The binder covered a largely helical face of a plasmid stabilization system protein from Oscillospiraceae, where a hydrophobic patch was bordered by charged side chains, a short strand and a loop. All structures and binding effects described here, however plausible, were computed and not measured.

Target sequence: MDYRIRYLPVSRQNLDDILKYFSGFYPGTLLRFVMDQRQCIDNLRTQPLMYSVYADFPVYRHIPVGDYIVFYVVNESNRTVEIHRILNGKQNVQSILDKDIV

Starting minibinder, 94 residues: MSLEEVLRRLREAYREFKRLAREAAELAARDEDAWQEQMTVRVARLSVRLYLEAAAKKEEEEELIRYILELIEAIEPLIEMLKEIIERLRRRQQ

A model of the two together, with the target as the first chain:
């Protein structure tokens, strides 16, 4: 039985902004990012614990996709993988994730 | 390879891509848990459109042929991806 994939609203916006950024470049760059991102997310449907926890914020697990990092949480109570953030690794990731955690 | 041959290959691949993308989009629109699939289909359509727009700007035949071959190579994995999306969404609706 597969896990559901749910994007939090902020992560939908993160991804939308990334896609807009790539749409200004060579079309192959946009396509490569999307195919890679899709493959990583699809793996989570059957293997939600496949990617390691993020040491600085271990509530999250993380997936590197190109220059970006996908942060997610596995909710076993409803068998859902919650996509929380998709951030450029050069951003102030720590500051952003601190705001998400109490 | 001649321009006529690469254009024939592109038309065939693009026709299949359009058919599959339309079907995937229709199925994803009916499934509230299909945001990933919906986004993926929209980006695939955008990517192919950007390739086509760039191809239309090529003024030399050799450059156009090379670019069309690259577009065909980009479309082929998208066709397989769309087939996977359609199959997944159909199973969820059973």
């Amino acid at each position: 039985m597969d896990y559901r994939i749910r994007y939090l609203p902020v992560s939908r916006q993160n991804l939308d902004d990334i896609l807009k950024y790539f749409s200004g470049f060579y079309p192959g760059t946009l396509l490569r990012f999307v195919m890679d991102q899709r493959q990583c997310i699809d793996n989570l449907r059957t293997q939600p614990l496949m990617y390691s926890v993020y040491a600085d914020f271990p509530v999250y697990r993380h997936i590197p996709v190109g220059d970006y990092i996908v942060f997610y949480v596995v909710n076993e109570s409803n068998r859902t993988v919650e996509i929380h953030r998709i951030l450029n690794g050069k951003q102030n990731v720590q500051s952003i994730l601190d705001k998400d955690i109490v | 390879m001649s321009l006529e041959e690469v254009l024939r290959r592109l038309r065939e691949a693009y026709r299949e891509f359009k058919r599959l993308a339309r079907e995937a989009a229709e199925l994803a629109a009916r499934d509230e848990d299909a945001w990933q699939e919906q986004m993926t289909v929209r980006v695939a359509r955008l990517s192919v459109r950007l390739y086509l727009e760039a191809a239309a700007k090529k003024e030399e035949e050799e450059e156009l042929i090379r670019y069309i071959l690259e577009l065909i190579e980009a479309i082929e994995p998208l066709i397989e991806m769309l087939k996977e999306i359609i199959e997944r969404l159909r199973r969820r609706q059973q």

Helices 2 and 3 of the binder faced the target. Its M39, V43, L46 and L78 covered the target's hydrophobic L15, L19, L30, L31, V34 and M35, while its acidic D33, E37 and E84 paired with target arginines. Each mutant was made from the incumbent, the best design up to that point.

Following Y51L in helix 2, the target was predicted to be bound less well than by the starting design. The tyrosine had rested on target P27 and G28, whereas leucine reached only P27. Binder E70 also lost its hydrogen bond to target Y26. The ring may have helped seat this end of the binder, and it stayed.

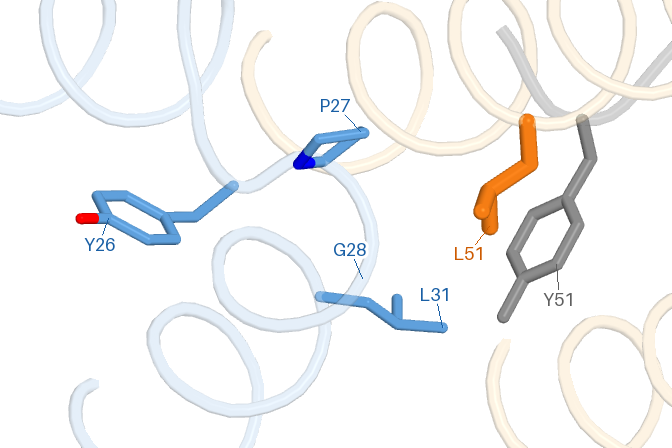
Y51L beside target Y26, P27 and G28, with the old side chain gray, the new one orange and target residues blue. The close-ups each come from a single predicted structure, whose polar contacts are dashed; the text follows the consensus of the predictions, so the two can differ.

For M81W, I85Q and R92E in helix 3, the predicted direction of binding was downward. Tryptophan kept methionine's contact with target R38 but not with M35, and the salt bridge from binder E84 to R38 disappeared. The new Q85 only grazed target D42. R92E removed a positive charge near target R45, apparently too little compensation, and the swaps were dropped.

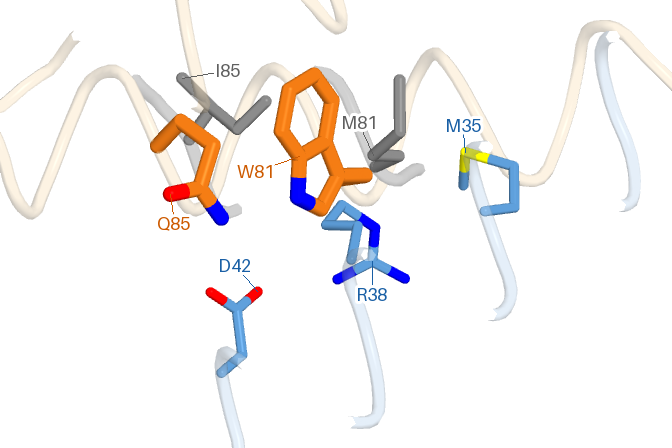
M81W and I85Q with target M35, R38 and D42.

According to the prediction, V43L with A74V made the binder worse at holding the target. Valine at 74 settled against target L31, but leucine at 43, though larger than the residue it replaced, lost target L30. Binder M39 also came off target L19, suggesting that the added bulk disturbed neighbouring packing.

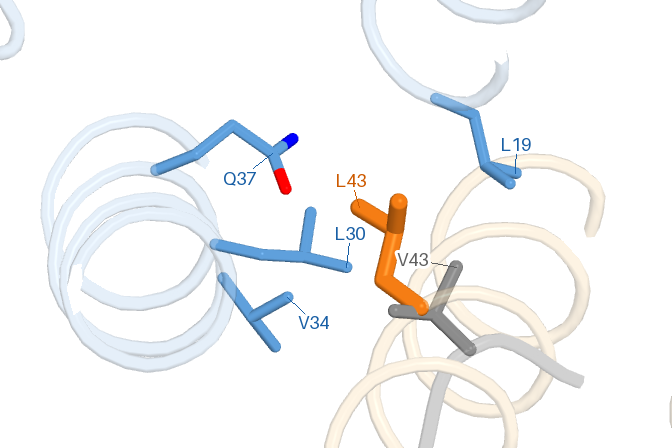
V43L among target L19, L30 and V34.

Upon Q36K and L50Y, the complex was expected to form far less readily. Binder Q36 had hydrogen-bonded to target Y7 and Q37, and L50 had leaned on target P27. The mutant could not be placed reliably, so repulsion between lysine and nearby target arginines, or crowding by tyrosine, remained conjecture.

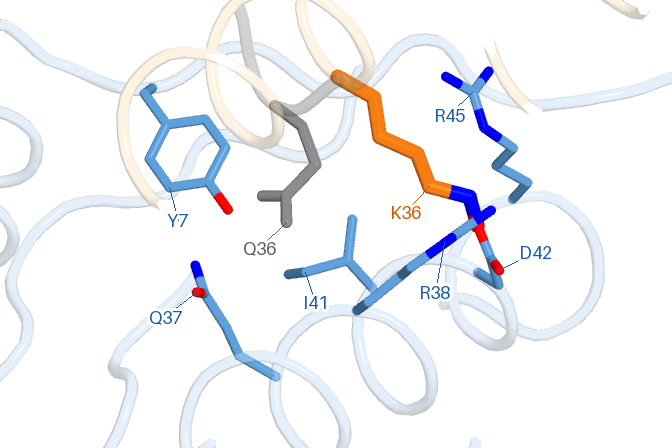
Q36K with target Y7, Q37, R38 and R45.

The W35A, T40D and E70H variant was predicted to bind more avidly than the incumbent. Alanine gave up tryptophan's packing on target Y7, R12 and L15, and the binder shifted, bringing its M39 onto Y7 and R12. Where threonine had made little contact, D40 formed a salt bridge with target R38, while H70 lay against target P27. The new charge pair and the reseating were both plausible contributors, though no swap was tested alone. All three were carried forward.

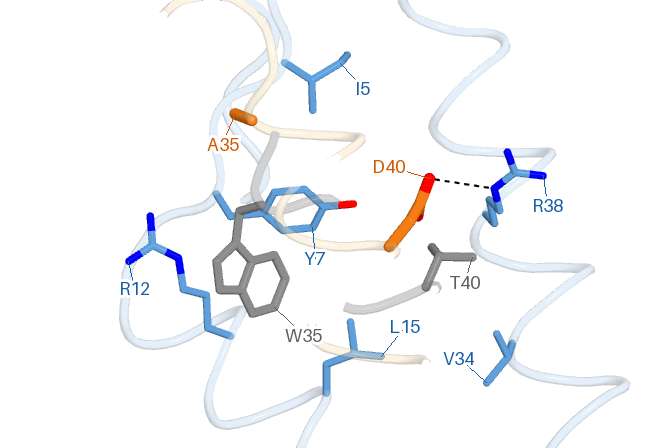
W35A and T40D with target Y7, R12, L15 and R38.

In the R42H and L50I mutant, predicted binding was roughly preserved. In the shifted pose, binder L50 lay on target L19, K20 and S23, and isoleucine, similar in size and just as nonpolar, did likewise. Histidine at 42 exchanged a salt bridge with target D16 for hydrogen bonds to R12 and D16, seemingly an even trade. The incumbent stayed.

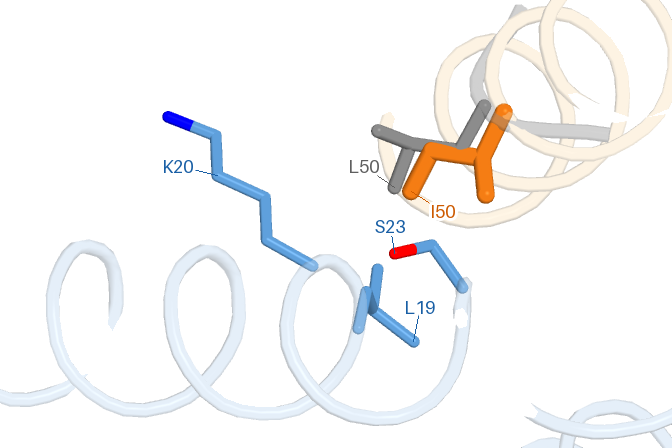
L50I against target L19, K20 and S23.

Following M39Q, the target was predicted to be bound better than by the incumbent. Glutamine kept methionine's contacts with target Y7 and R12 but let go of L15, and binder R42 moved against R12 despite their like charges. An amide may suit these partly polar neighbours better than methionine does, although the contacts did not clearly explain the gain. Q39 was kept.

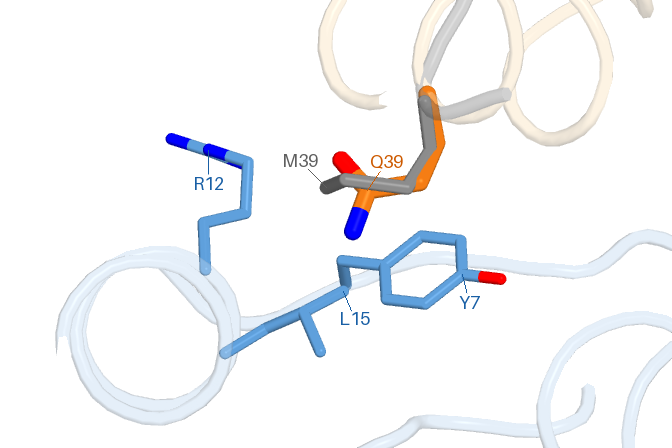
M39Q with target Y7, R12 and L15.

For R15E, V43G and H70E, computed binding went sharply downward. Binder position 15 had no lasting contact in either form. Glycine removed the side chain that had rested on target V34, and E70 replaced histidine's packing on target Y26 and P27 with a hydrogen bond to Y26. Glycine was a likely culprit, since it leaves a gap and tends to destabilize helices, but its effect was not isolated.

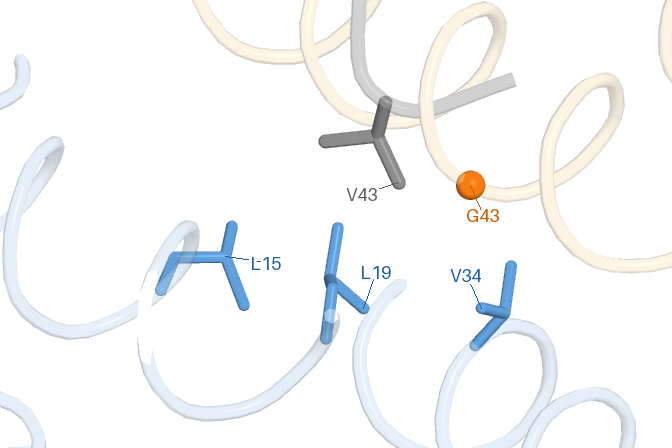
V43G near target L15, L19 and V34.

According to the prediction, Q39L with Y51L left the binder about as good at holding the target. Leucine at 39 covered target Y7 and R12 as glutamine had. Leucine at 51 stayed on target P27 and L30 but could not make tyrosine's hydrogen bonds to the backbone of P27 and L31. Those bonds may have mattered little in this pose, or the other swap offset their loss. Neither swap was adopted.

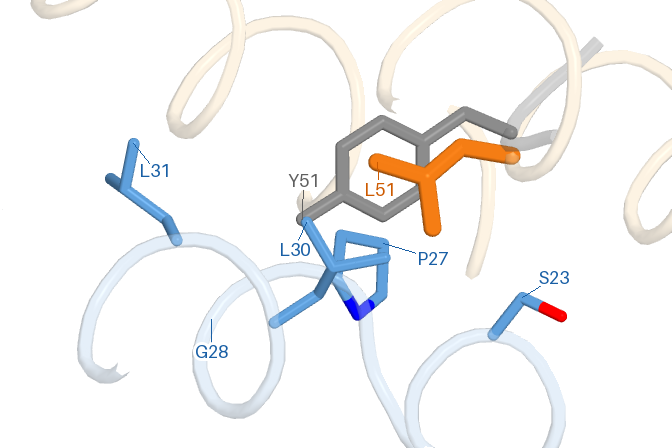
Y51L with target P27, L30 and L31.

Upon D33Y, L50T and P77M, the modelled complex formed much less readily. Y33 in the binder's loop gained a hydrogen bond to target R4, and M77 kept proline's contact with target L31. The evident loss was at 50, where the shorter, more polar threonine touched target S23 but no longer L19 or K20. That probably outweighed the new bond.

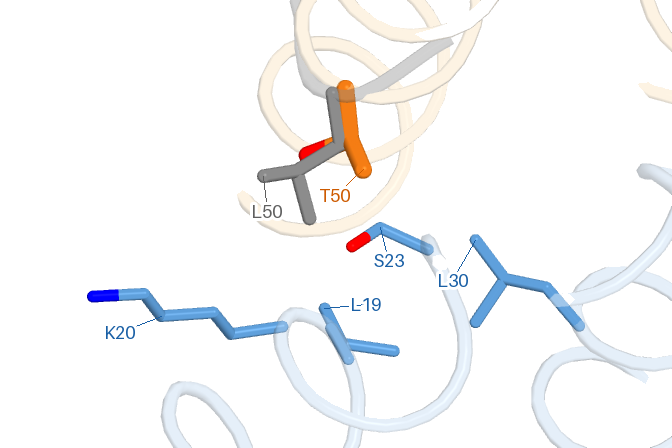
L50T beside target L19, K20 and S23.

The D33Q, L50K and M81Q variant was expected to bind far less avidly than the incumbent. No trustworthy arrangement of the complex emerged. Judging from the old contacts, lysine would have put a positive charge beside target L19 and K20, and glutamine would have made a more polar partner for target M35. Either could have hurt.

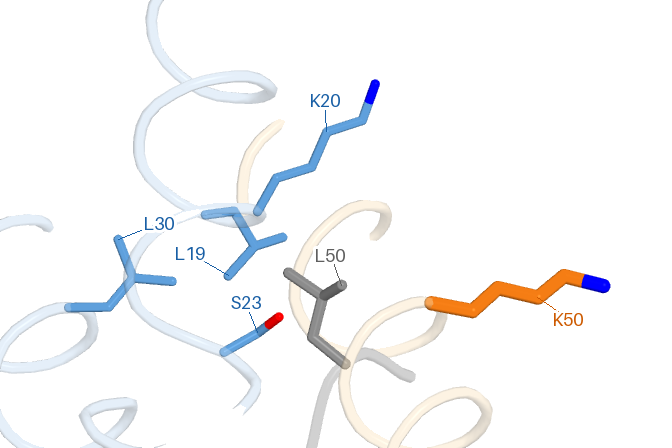
L50K with target L19, K20, S23 and L30.

In the Q36D, L50A and I85V mutant, predicted binding was greatly diminished. Aspartate gained a salt bridge with target R45, but lost the hydrogen bond to Y7 and sat near the like-charged D42. Alanine at 50 left target L19 and K20 and scarcely reached S23, while position 85 remained marginal. Uncovering the patch under leucine was a plausible main cost.

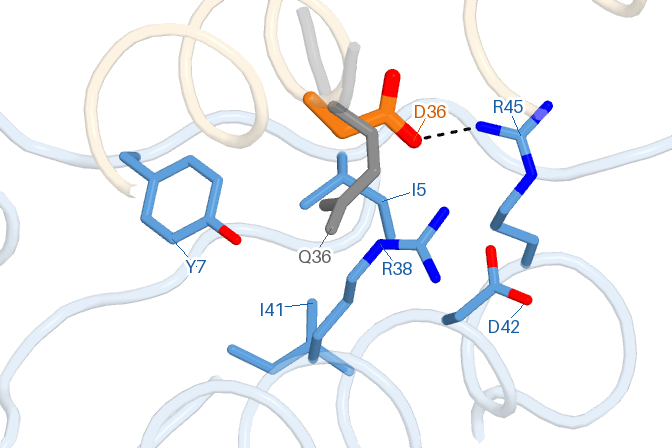
Q36D among target I5, Y7, D42 and R45.

Following V43A and L46V, the target was predicted to be bound far worse. Both swaps shortened side chains in the middle of helix 2: position 43 lost target V34, and position 46 kept target L19 but lost D16. New contacts from binder Q39 and S47 did not rescue the mutant, which suggested that this central stretch needed enough bulk to reach the target.

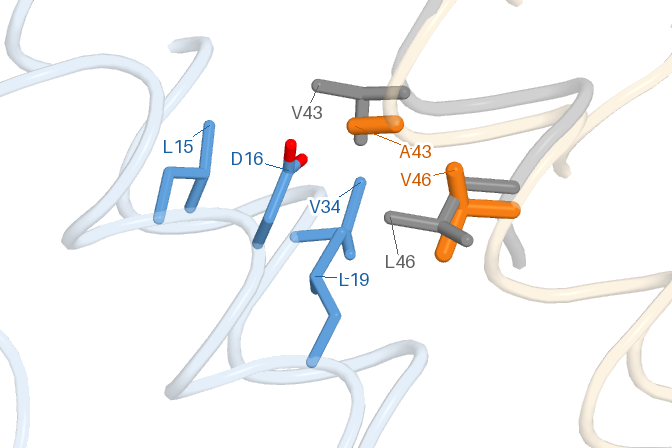
L46V and V43A with target D16, L19 and V34.

For Q36E with V43T, the predicted direction of binding was upward. Glutamate gave up the hydrogen bond to target Y7 for a salt bridge with R45, and lay against I5 and D42 despite sharing the latter's charge. Threonine, close to valine in shape, kept target V34 and added L19, and binder Q39 now reached target L15. Charge pairing and closer central packing may both have helped. This mutant became the incumbent.

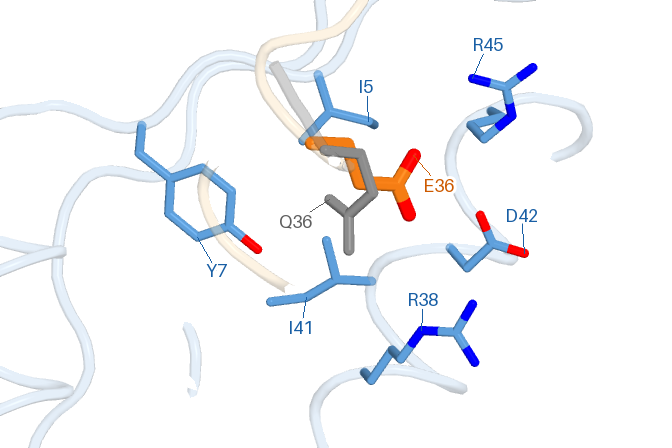
Q36E with target I5, Y7, D42 and R45.

According to the prediction, L46R made the binder far worse at holding the target. Leucine had lain across target D16 and L19. Arginine might in principle have paired with D16, but the mutant gave no dependable binding geometry. A long, charged side chain probably fitted poorly over the hydrophobic L19.

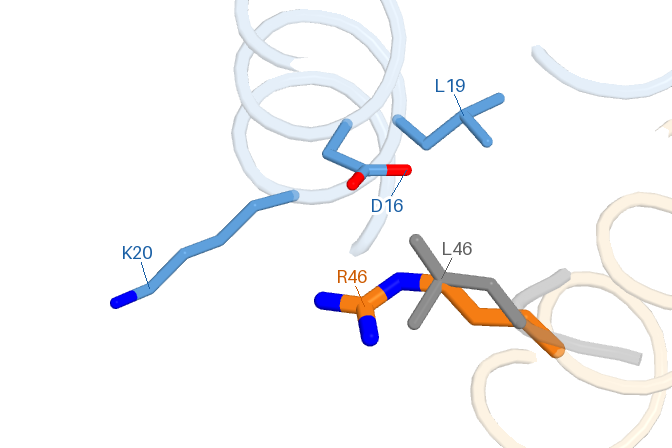
L46R near target D16, L19 and K20.

Upon E36A, L50I and Y67F, the complex was computed to form less readily. Alanine retained only target I5, forfeiting the salt bridge with R45, and phenylalanine kept target P27 but lost Y26. Isoleucine again reproduced leucine's contacts, so the cost more likely came from removing the carboxylate at 36, the hydroxyl at 67, or both.

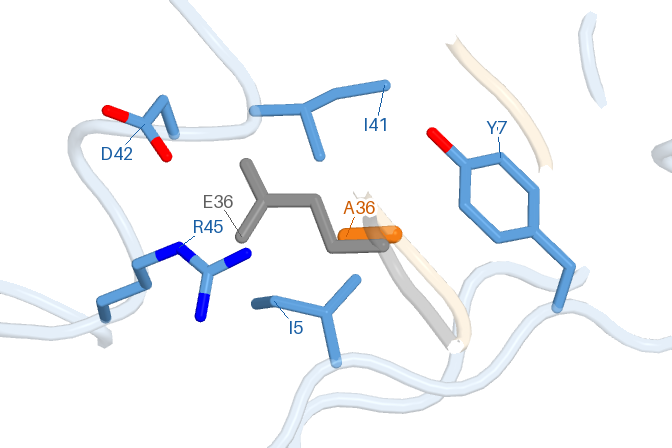
E36A beside target I5, D42 and R45.

The P77Q and I85A variant was expected to bind about as well as the incumbent. Glutamine rested on target L31 as proline had, and alanine surrendered only a glancing touch on target R38. These helix 3 positions seemed tolerant, but neither swap was taken forward.

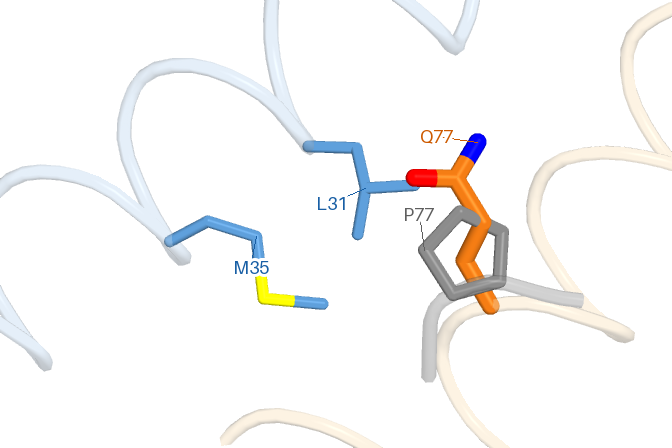
P77Q with target L31 and M35.

In the L50E and E84R mutant, predicted binding was severely diminished. The binder's placement was too uncertain to read new contacts. In the incumbent's pose, glutamate would have brought a charge onto target L19, and arginine would have turned the salt bridge with target R38 into a repulsion. Their shares of the loss could not be separated.

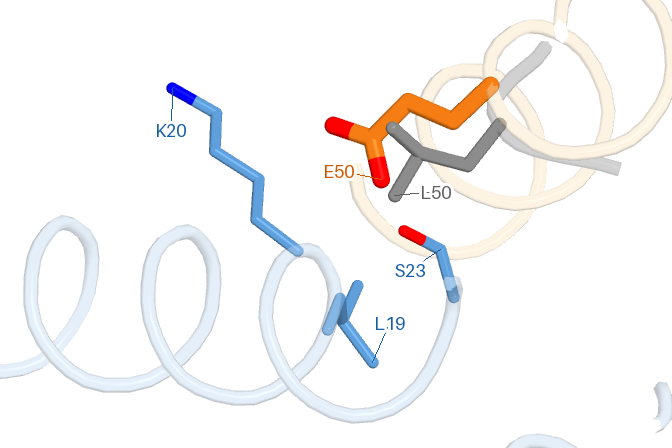
L50E laid onto the earlier design's pose, with target L19, K20 and S23.

Following E36Q and S47V, the target was predicted to be bound less well than by the incumbent. Glutamine recovered its hydrogen bond to target Y7 but gave up the salt bridge with R45. Valine added packing on target L19 and L30, while binder H70 came away from target Y26 and P27. The result fitted a preference for glutamate at 36, though valine might also have unsettled helix 3. Both swaps were dropped.

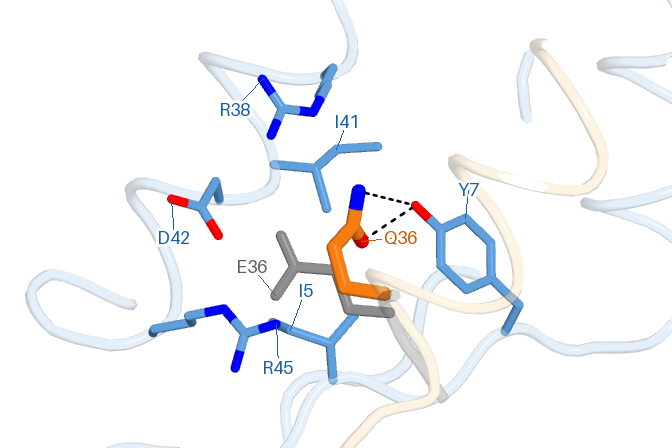
E36Q among target I5, Y7, D42 and R45.

The best design overall was the incumbent established by Q36E and V43T, which also carried W35A, M39Q, T40D and E70H. It was predicted to bind far better than the starting design, with a confidently modelled interface.

Final sequence: MSLEEVLRRLREAYREFKRLAREAAELAARDEDAAEEQQDVRTARLSVRLYLEAAAKKEEEEELIRYILHLIEAIEPLIEMLKEIIERLRRRQQ

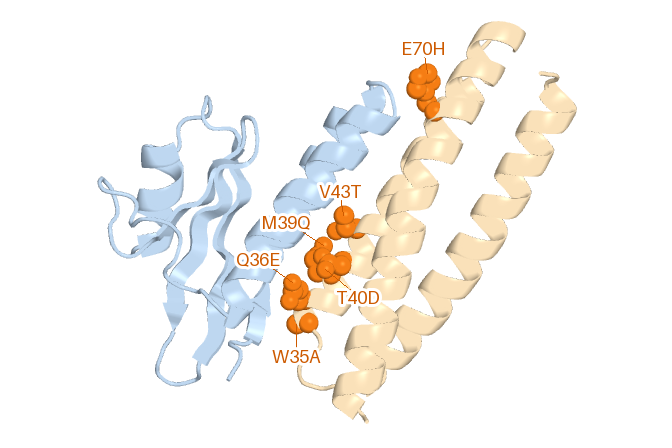
The whole final complex, with the target pale blue, the binder pale orange and side chains that differ from the start as orange spheres.

Against this target, the predictions favored medium-sized, uncharged side chains at binder positions 43, 46 and 50, gathered around target L19: threonine or valine at 43, leucine at 46, and leucine or isoleucine at 50. Around that centre they favored complementary charges, with binder D33 facing target R4, E36 facing R45, and D40 and E84 facing R38. Glutamine or leucine at 39 suited target Y7, alongside a small residue at 35. At the other end, the binder's Y51, Y67 and H70 set their rings around target P27, while its L78 and M81 covered target L31 and M35.

The changes to avoid were arginine at 46 and, on the evidence of combined swaps, glycine or alanine at 43, a shorter side chain at 46, and small, charged or aromatic residues at 50. Positive charges at 36 or 84, facing the target's arginine-rich edge, likewise appeared only in mutants predicted to bind far worse.